# A nanobody against a GIY-YIG nuclease family protein

The starting design was a 123-residue nanobody modelled against a GIY-YIG nuclease family protein from Sphingomonadales. All structures and outcomes described here were predicted by computation, and none was tested experimentally.

Target sequence: MEKGGWVYIMANRYRGGMYVGVSADLIRRVHRHRTGEGSAHVAERDKTMLVYAERHEEIEQAIVREKRIKRWRREWKFALIEEENPDWRDLWEVWFSKE

Starting nanobody, numbered sequentially rather than by an antibody scheme: EVQLVESGGGVVQPGGSLRLSCAASGFTNSIDSMYWYRQAAGIERELIASISSGGTTEYVDSVKGRFTISRDNSENTMYLQMNSLRAEDTGLYYCAALEAPTRGILTYPTLYWGQGTLVTVSS

Predicted complex (target, then binder):
């Protein structure tokens, strides 16, 4: 069985504040960010839009990647997000949209 | 074409059991985590159980100890064993699957949904 992991970026607006995280269960983790459930809240609470996610087949590789991205300049994170999501669409809204 | 097809819903008395199945087909990339959601009338869909590709499970508190999620990766099928059913478990049960792009070239993962299977718990 694969033990994959996701590196993801939450944001509060287009090119706004960002939170970089890692998780084995992307949907559950993003749900907790959006609802405020869980413990690590203060720095993350206003960042409810999922704007970027990449999958790694091993969680350890995702952790290394997440640590690297956390130290990047903001402009490098913008370029990463905008390669596939130039408008910073909230992926959560795409996945759960009724329309 | 990607499809998720739920089955196993029905009418059952309180305290009864049901086993739901979700058969996945048509995926060209790996399926990552799979999920069961339920939706009661007039309420938003609720995540009730998840299972990762590695078999790690999580549950919402209201179903812990009563529901068991499992998956058979060789057949791309997920199951939900529901025991000790209560009236508040009545609703439309959806499976969902998160498709993971190979190599991570596409960083825009897709969440696919099934059509749902109805579970009614009433005496």
């Amino acid at each position: 069985m694969e033990k994959g992991g996701w590196v993801y970026i939450m944001a509060n607006r287009y090119r706004g504040g960002m939170y970089v995280g890692v998780s084995a269960d992307l949907i559950r983790r993003v749900h907790r960010h959006r609802t405020g459930e869980g413990s690590a809240h203060v720095a993350e609470r206003d960042k409810t839009m999922l704007v970027y996610a990449e999958r790694h087949e091993e969680i350890e590789q995702a952790i290394v990647r997440e640590k690297r991205i956390k130290r990047w300049r903001r402009e490098w994170k913008f370029a990463l997000i905008e390669e596939e999501n130039p408008d910073w669409r909230d992926l959560w809204e795409v996945w759960f949209s009724k329309e | 074409e990607v499809q998720l097809v739920e089955s196993g819903g029905g009418v059952v008395q309180p305290g009864g059991s049901l086993r739901l199945s979700c058969a996945a087909s048509g995926f060209t990339n790996s399926i990552d985590s799979m999920y069961w959601y339920r939706q009661a009338a007039g309420i938003e869909r609720e995540l009730i159980a998840s299972i990762s590709s590695g078999g790690t499970t999580e549950y919402v508190d209201s179903v812990k100890g009563r529901f068991t999620i499992s998956r058979d990766n060789s057949e791309n099928t997920m199951y939900l064993q529901m025991n000790s059913l209560r009236a508040e478990d009545t609703g439309l049960y959806y499976c969902a699957a998160l498709e993971a792009p190979t190599r991570g070239i596409l960083t825009y993962p897709t969440l696919y949904w099934g059509q749902g299977t109805l579970v009614t718990v009433s005496s």

The binder's CDR3 loop laid L98, P109 and L111 across a hydrophobic patch that included target W6, L26, I27, W95 and F96, with framework residues Y37 and W113 alongside. Around this patch, binder D32 and E58 formed salt bridges with target R55 and R28, respectively, and binder Y35 hydrogen-bonded to target D25.

## The CDR2 edge and the hydrophobic patch

The first variant, Y59W, replaced a CDR2 tyrosine that grazed target R28. Predicted affinity was essentially unchanged, so the starting design was kept. The tryptophan found no lasting contact, suggesting that this position contributed little.

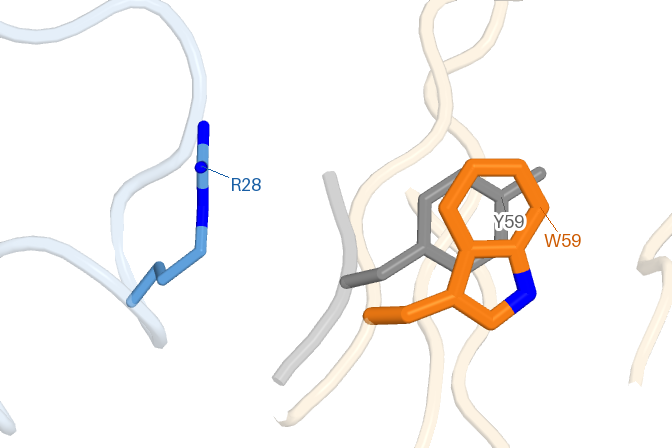
Y59W near target R28, with the old side chain gray, the new one orange and target residues blue. Only one of the repeated predictions is pictured each time, with dashes for its possible hydrogen bonds; the discussion ignores those that don't recur across predictions.

Y59F altered the same tyrosine, while L98D replaced a leucine lying against target W6, L26 and W95. Predicted affinity held about level. However, the binder adopted a different pose, with F59 free and D98 salt-bridged to target R68, so this did not show that the original patch tolerated charge.

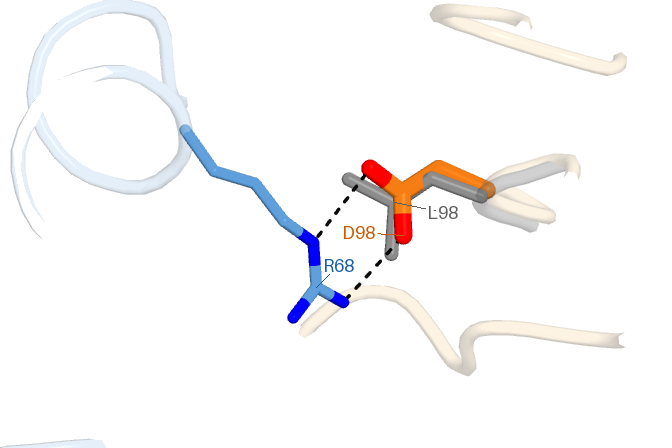
L98D near target R68, with the old binder laid onto the new pose.

L98K alone put lysine against those same hydrophobic residues. Predicted affinity fell sharply, and the binder could not be placed reliably. Burying a charge was probably costly, and lysine may have lacked the alternative pairing available to aspartate.

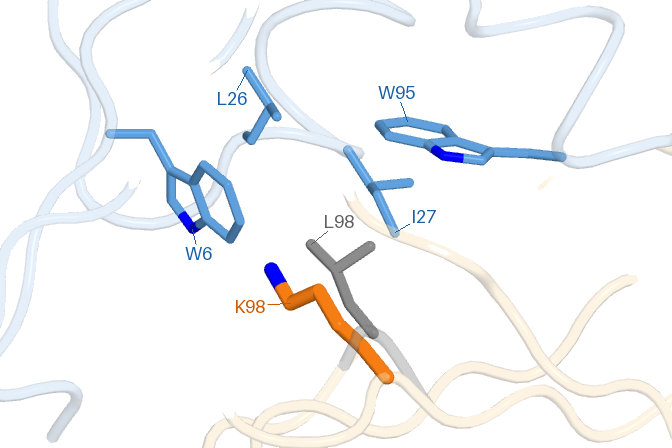
L98K with target W6, L26, I27 and W95.

L106K replaced a leucine brushing target E84, and L111I one resting on target I27, W95 and F96. The predicted effect was neutral. Binder I111 retained only target W95, while K106 met target Y52 and paired with E83, but approached the like-charged R65. Gains and losses may have cancelled.

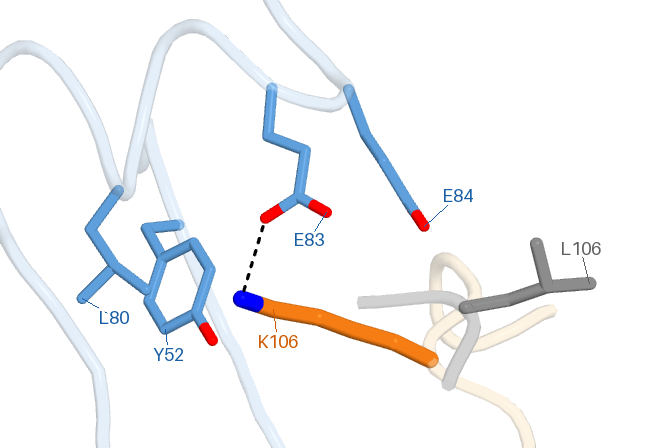
L106K with target Y52, L80, E83 and E84.

## Around target R55

D32Y removed the CDR1 aspartate that bonded to target W6 and R55, and S53R replaced a CDR2 serine skimming that arginine. Predicted affinity was lower, and the pose was uncertain. Losing a salt bridge and adding positive charge near an arginine were both plausible causes.

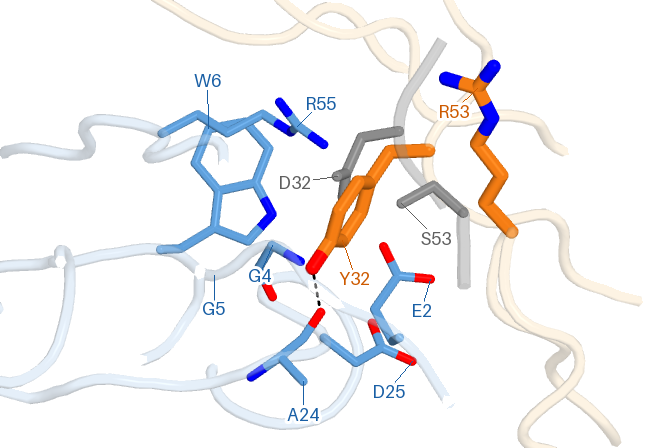
D32Y and S53R amid target residues including W6, D25 and R55.

G104R added a side chain at a CDR3 position with no lasting target contact. Predicted affinity hardly moved. The arginine also found no partner, and the starting design remained the best so far.

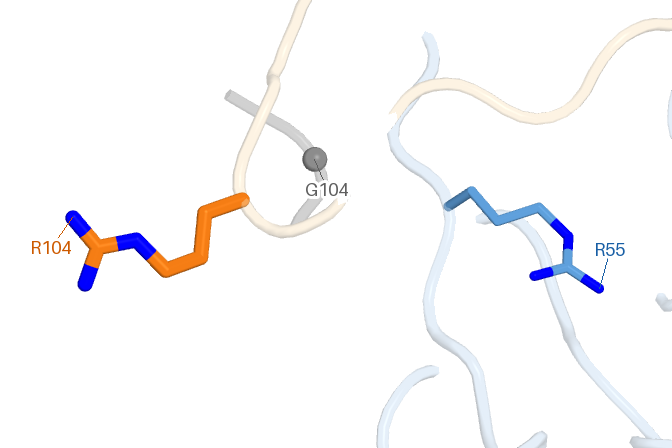
G104R with target R55.

## CDR3 and its neighboring loops

Y108L changed a CDR3 tyrosine lying against target N85 and L91. Predicted affinity rose substantially, making this the best design so far. Leucine kept both contacts and added target E84. Its smaller, branched side chain probably fitted between these helical residues better than a rigid ring.

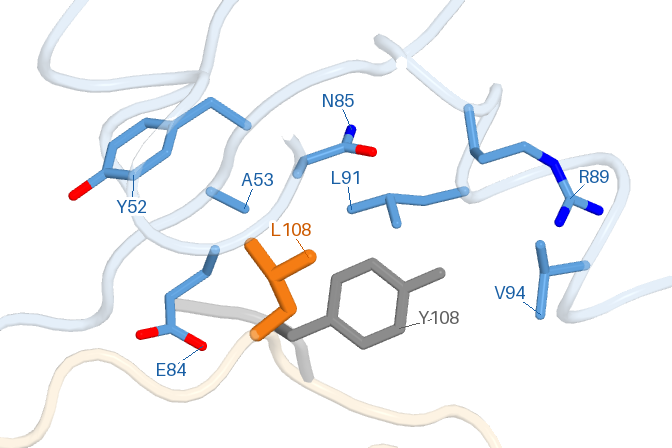
Y108L amid target residues including Y52, E84, N85 and L91.

On that background, Y35I replaced a tyrosine touching target I27 and hydrogen-bonding to D25, while T110V replaced a threonine grazing target W95. The pair was computed to be unfavorable. Both nonpolar contacts survived, but the pose shifted and binder S50 lost its bond to target R28. Losing the tyrosine hydroxyl may have mattered, although binder S33 took over bonding to target D25.

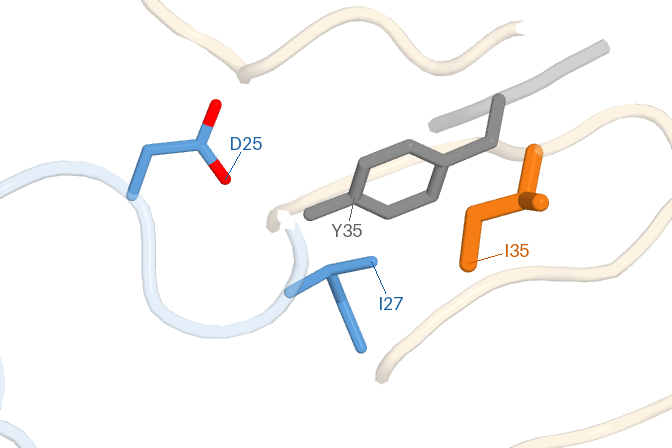
Y35I with target D25 and I27.

G54A changed a CDR2 glycine without steady contacts, and T110Y again replaced the threonine beside target W95. Predicted affinity was higher, and both mutations were carried forward. Binder Y110 settled against target W95, A54 brushed target M1 and E2, and framework Y37 gained a hydrogen bond to target H31. Broader aromatic contact was a plausible reason, though neither mutation was tested alone.

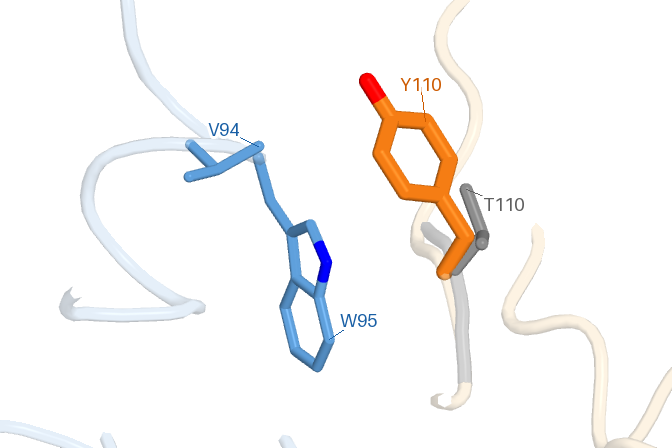
T110Y with target V94 and W95.

Next, N29F changed a CDR1 residue with no steady partner, and L106R a leucine now lying against target E83 and E84. The predicted effect was positive, and this became the best design so far. Binder F29 stayed free and R106 only grazed target E84, but neighboring T107 gained contacts with target Y52 and E54 and a backbone hydrogen bond to E84. The benefit may therefore have been indirect, through the seating of the loop.

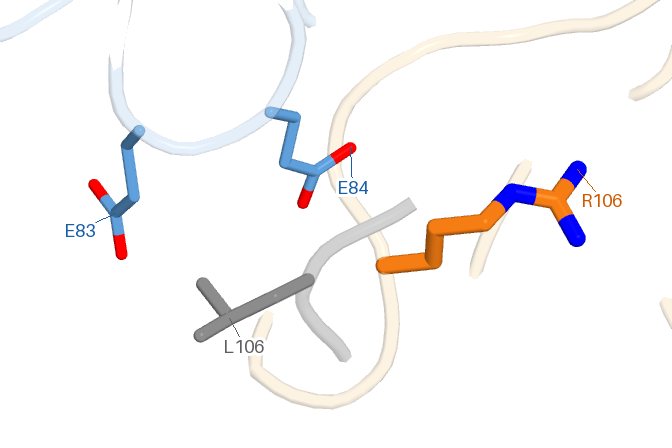
L106R with target E83 and E84.

P101L replaced a CDR3 proline lightly touching target W6. Predicted affinity fell steeply. Leucine made no lasting contact, and binder Y37 and L47 lost target H31, despite gains elsewhere. Proline restricts the backbone, so it may have shaped the loop while touching little itself.

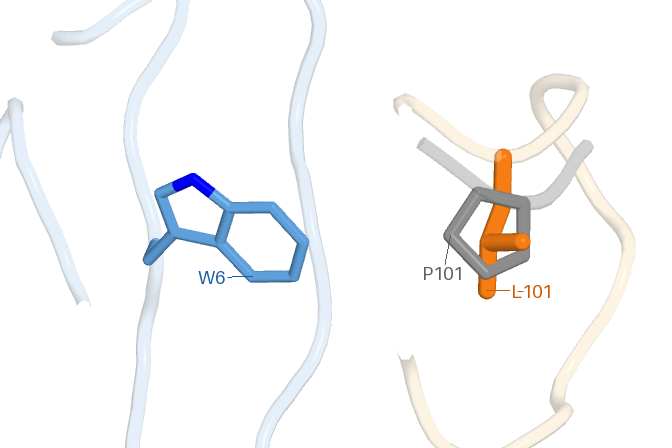
P101L with target W6.

L108N replaced the leucine now nestled against target Y52, E84 and L91, while Y110T removed the ring on target W95. Predicted affinity fell. Asparagine kept the backbone hydrogen bond to target E84 but lost the packing, and threonine scarcely reached target W95. Reduced nonpolar contact at either site could explain the result.

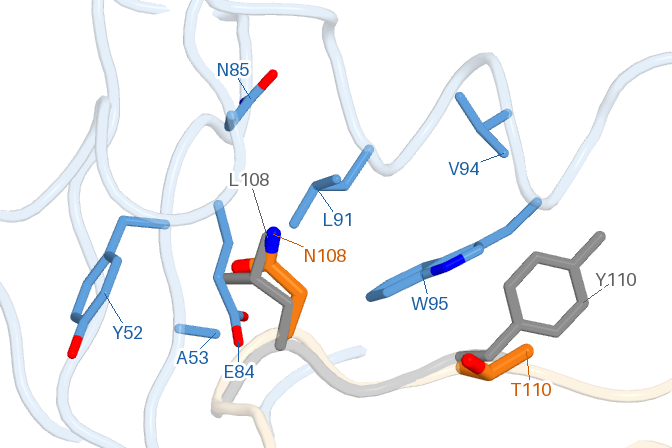
L108N and Y110T amid target residues including Y52, E84, L91 and W95.

## CDR2 and the target's strands

S50H replaced a serine hydrogen-bonded to target R28, and A100Y an alanine against target R55. The combination was computed to be strongly unfavorable. Histidine bonded to target D25, and tyrosine met target W6 and bonded to R55 and E57, yet binder Y37 and L47 lost target H31. The larger side chains may have made local contacts at the expense of overall fit.

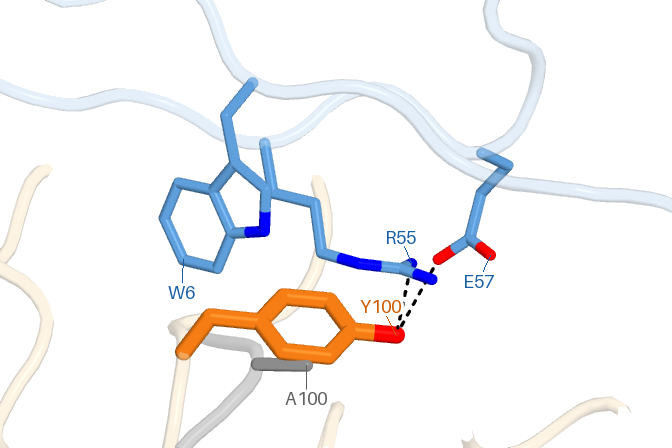
A100Y with target W6, R55 and E57.

S50D changed that serine again, alongside P109G, which removed a proline seated on target W6, A53 and W95. Predicted affinity was much lower. Aspartate formed a salt bridge with target R28 but sat near the negative D25, and glycine hardly reached the proline's former partners. Repulsion, lost packing and a looser loop could each have contributed.

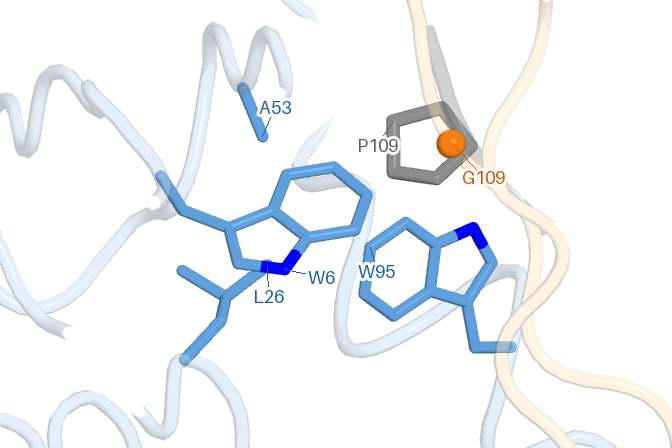
P109G with target W6, L26, A53 and W95.

T56R replaced a threonine hydrogen-bonded to target E2, and R103N an arginine skimming target H56. The predicted effect was negative. Binder R56 found no steady partner, N103 only grazed target R55 and H56, and binder T107 lost target Y52 and E54. Either the missing hydrogen bond or the disturbed CDR3 contacts might have been responsible.

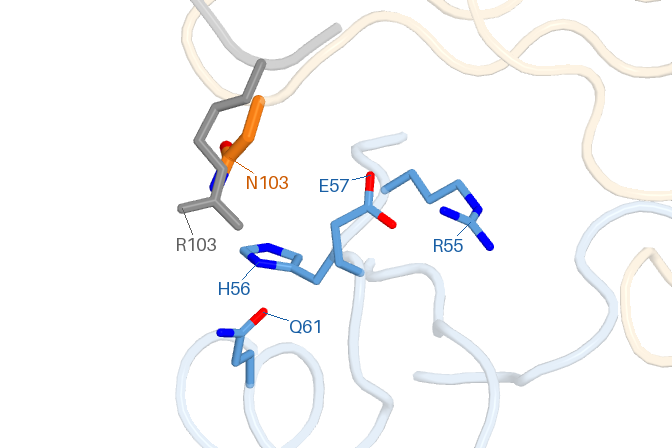
R103N with target R55, H56, E57 and Q61.

## Along the CDR3 loop

R106L restored leucine where arginine brushed target E84, while L108G removed the side chain against target Y52, E84 and L91. Predicted affinity fell markedly. Binder L106 made a backbone hydrogen bond to target E84, but G108 had no lasting contact, and binder L98 lost target L26. Emptying position 108 was a likely contributor, though this pair did not isolate it.

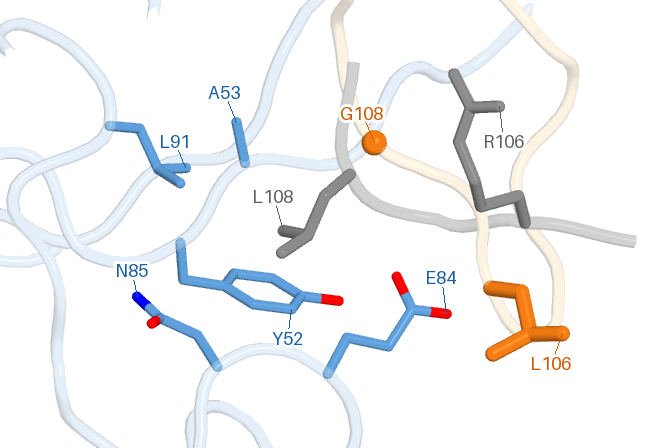
L108G and R106L with target Y52, A53, E84, N85 and L91.

R103G removed the arginine near target H56, and Y110T the tyrosine against target W95. Predicted affinity was lower. Glycine had no steady partner, threonine only skimmed target W95, and the framework contacts with target H31 disappeared. This matched the earlier variant containing Y110T, suggesting a role for the ring without proving it.

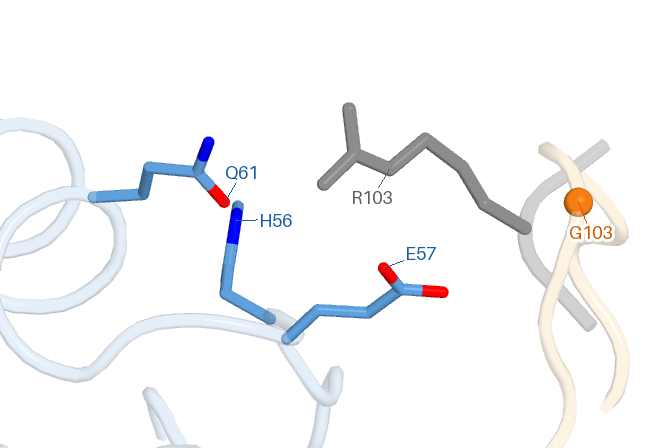
R103G with target H56, E57 and Q61.

## The whole interface

The best design overall carried N29F, G54A, L106R, Y108L and T110Y. Its predicted affinity was far higher than that of the starting design, and its interface was modelled with confidence.

Final sequence: EVQLVESGGGVVQPGGSLRLSCAASGFTFSIDSMYWYRQAAGIERELIASISSAGTTEYVDSVKGRFTISRDNSENTMYLQMNSLRAEDTGLYYCAALEAPTRGIRTLPYLYWGQGTLVTVSS

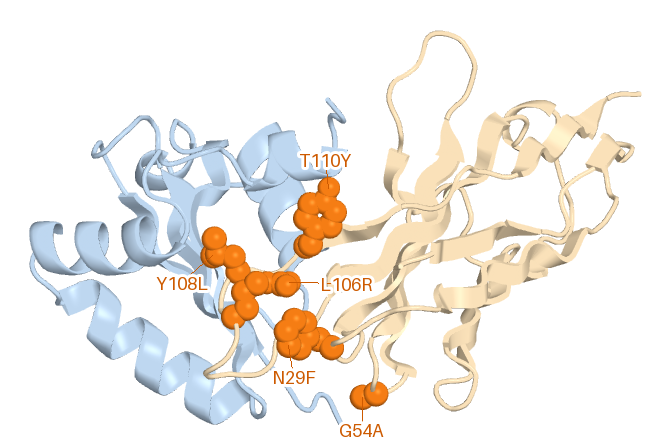
The final complex, with the target pale blue, the binder pale orange and side chains differing from the start as orange spheres.

The predictions favored a binder that covered the target's W6, I27 and W95 patch with nonpolar CDR3 side chains, here L98, P109 and L111. The clearest single preference was leucine over tyrosine at binder position 108, against target E84 and L91, and proline was strongly preferred to leucine at 101. Evidence from paired mutations also supported an aromatic residue at 110, small residues at 50 and 100, and polar partners around the rim: binder D32, Y35, S50 and T56 for target R55, D25, R28 and E2, respectively.

The predictions argued against lysine at binder position 98 and, less directly, against glycine at 108 or 109, asparagine at 108, and added charge beside a like charge. New hydrogen bonds or salt bridges did not suffice when existing packing, including the framework's contact with target H31, was lost.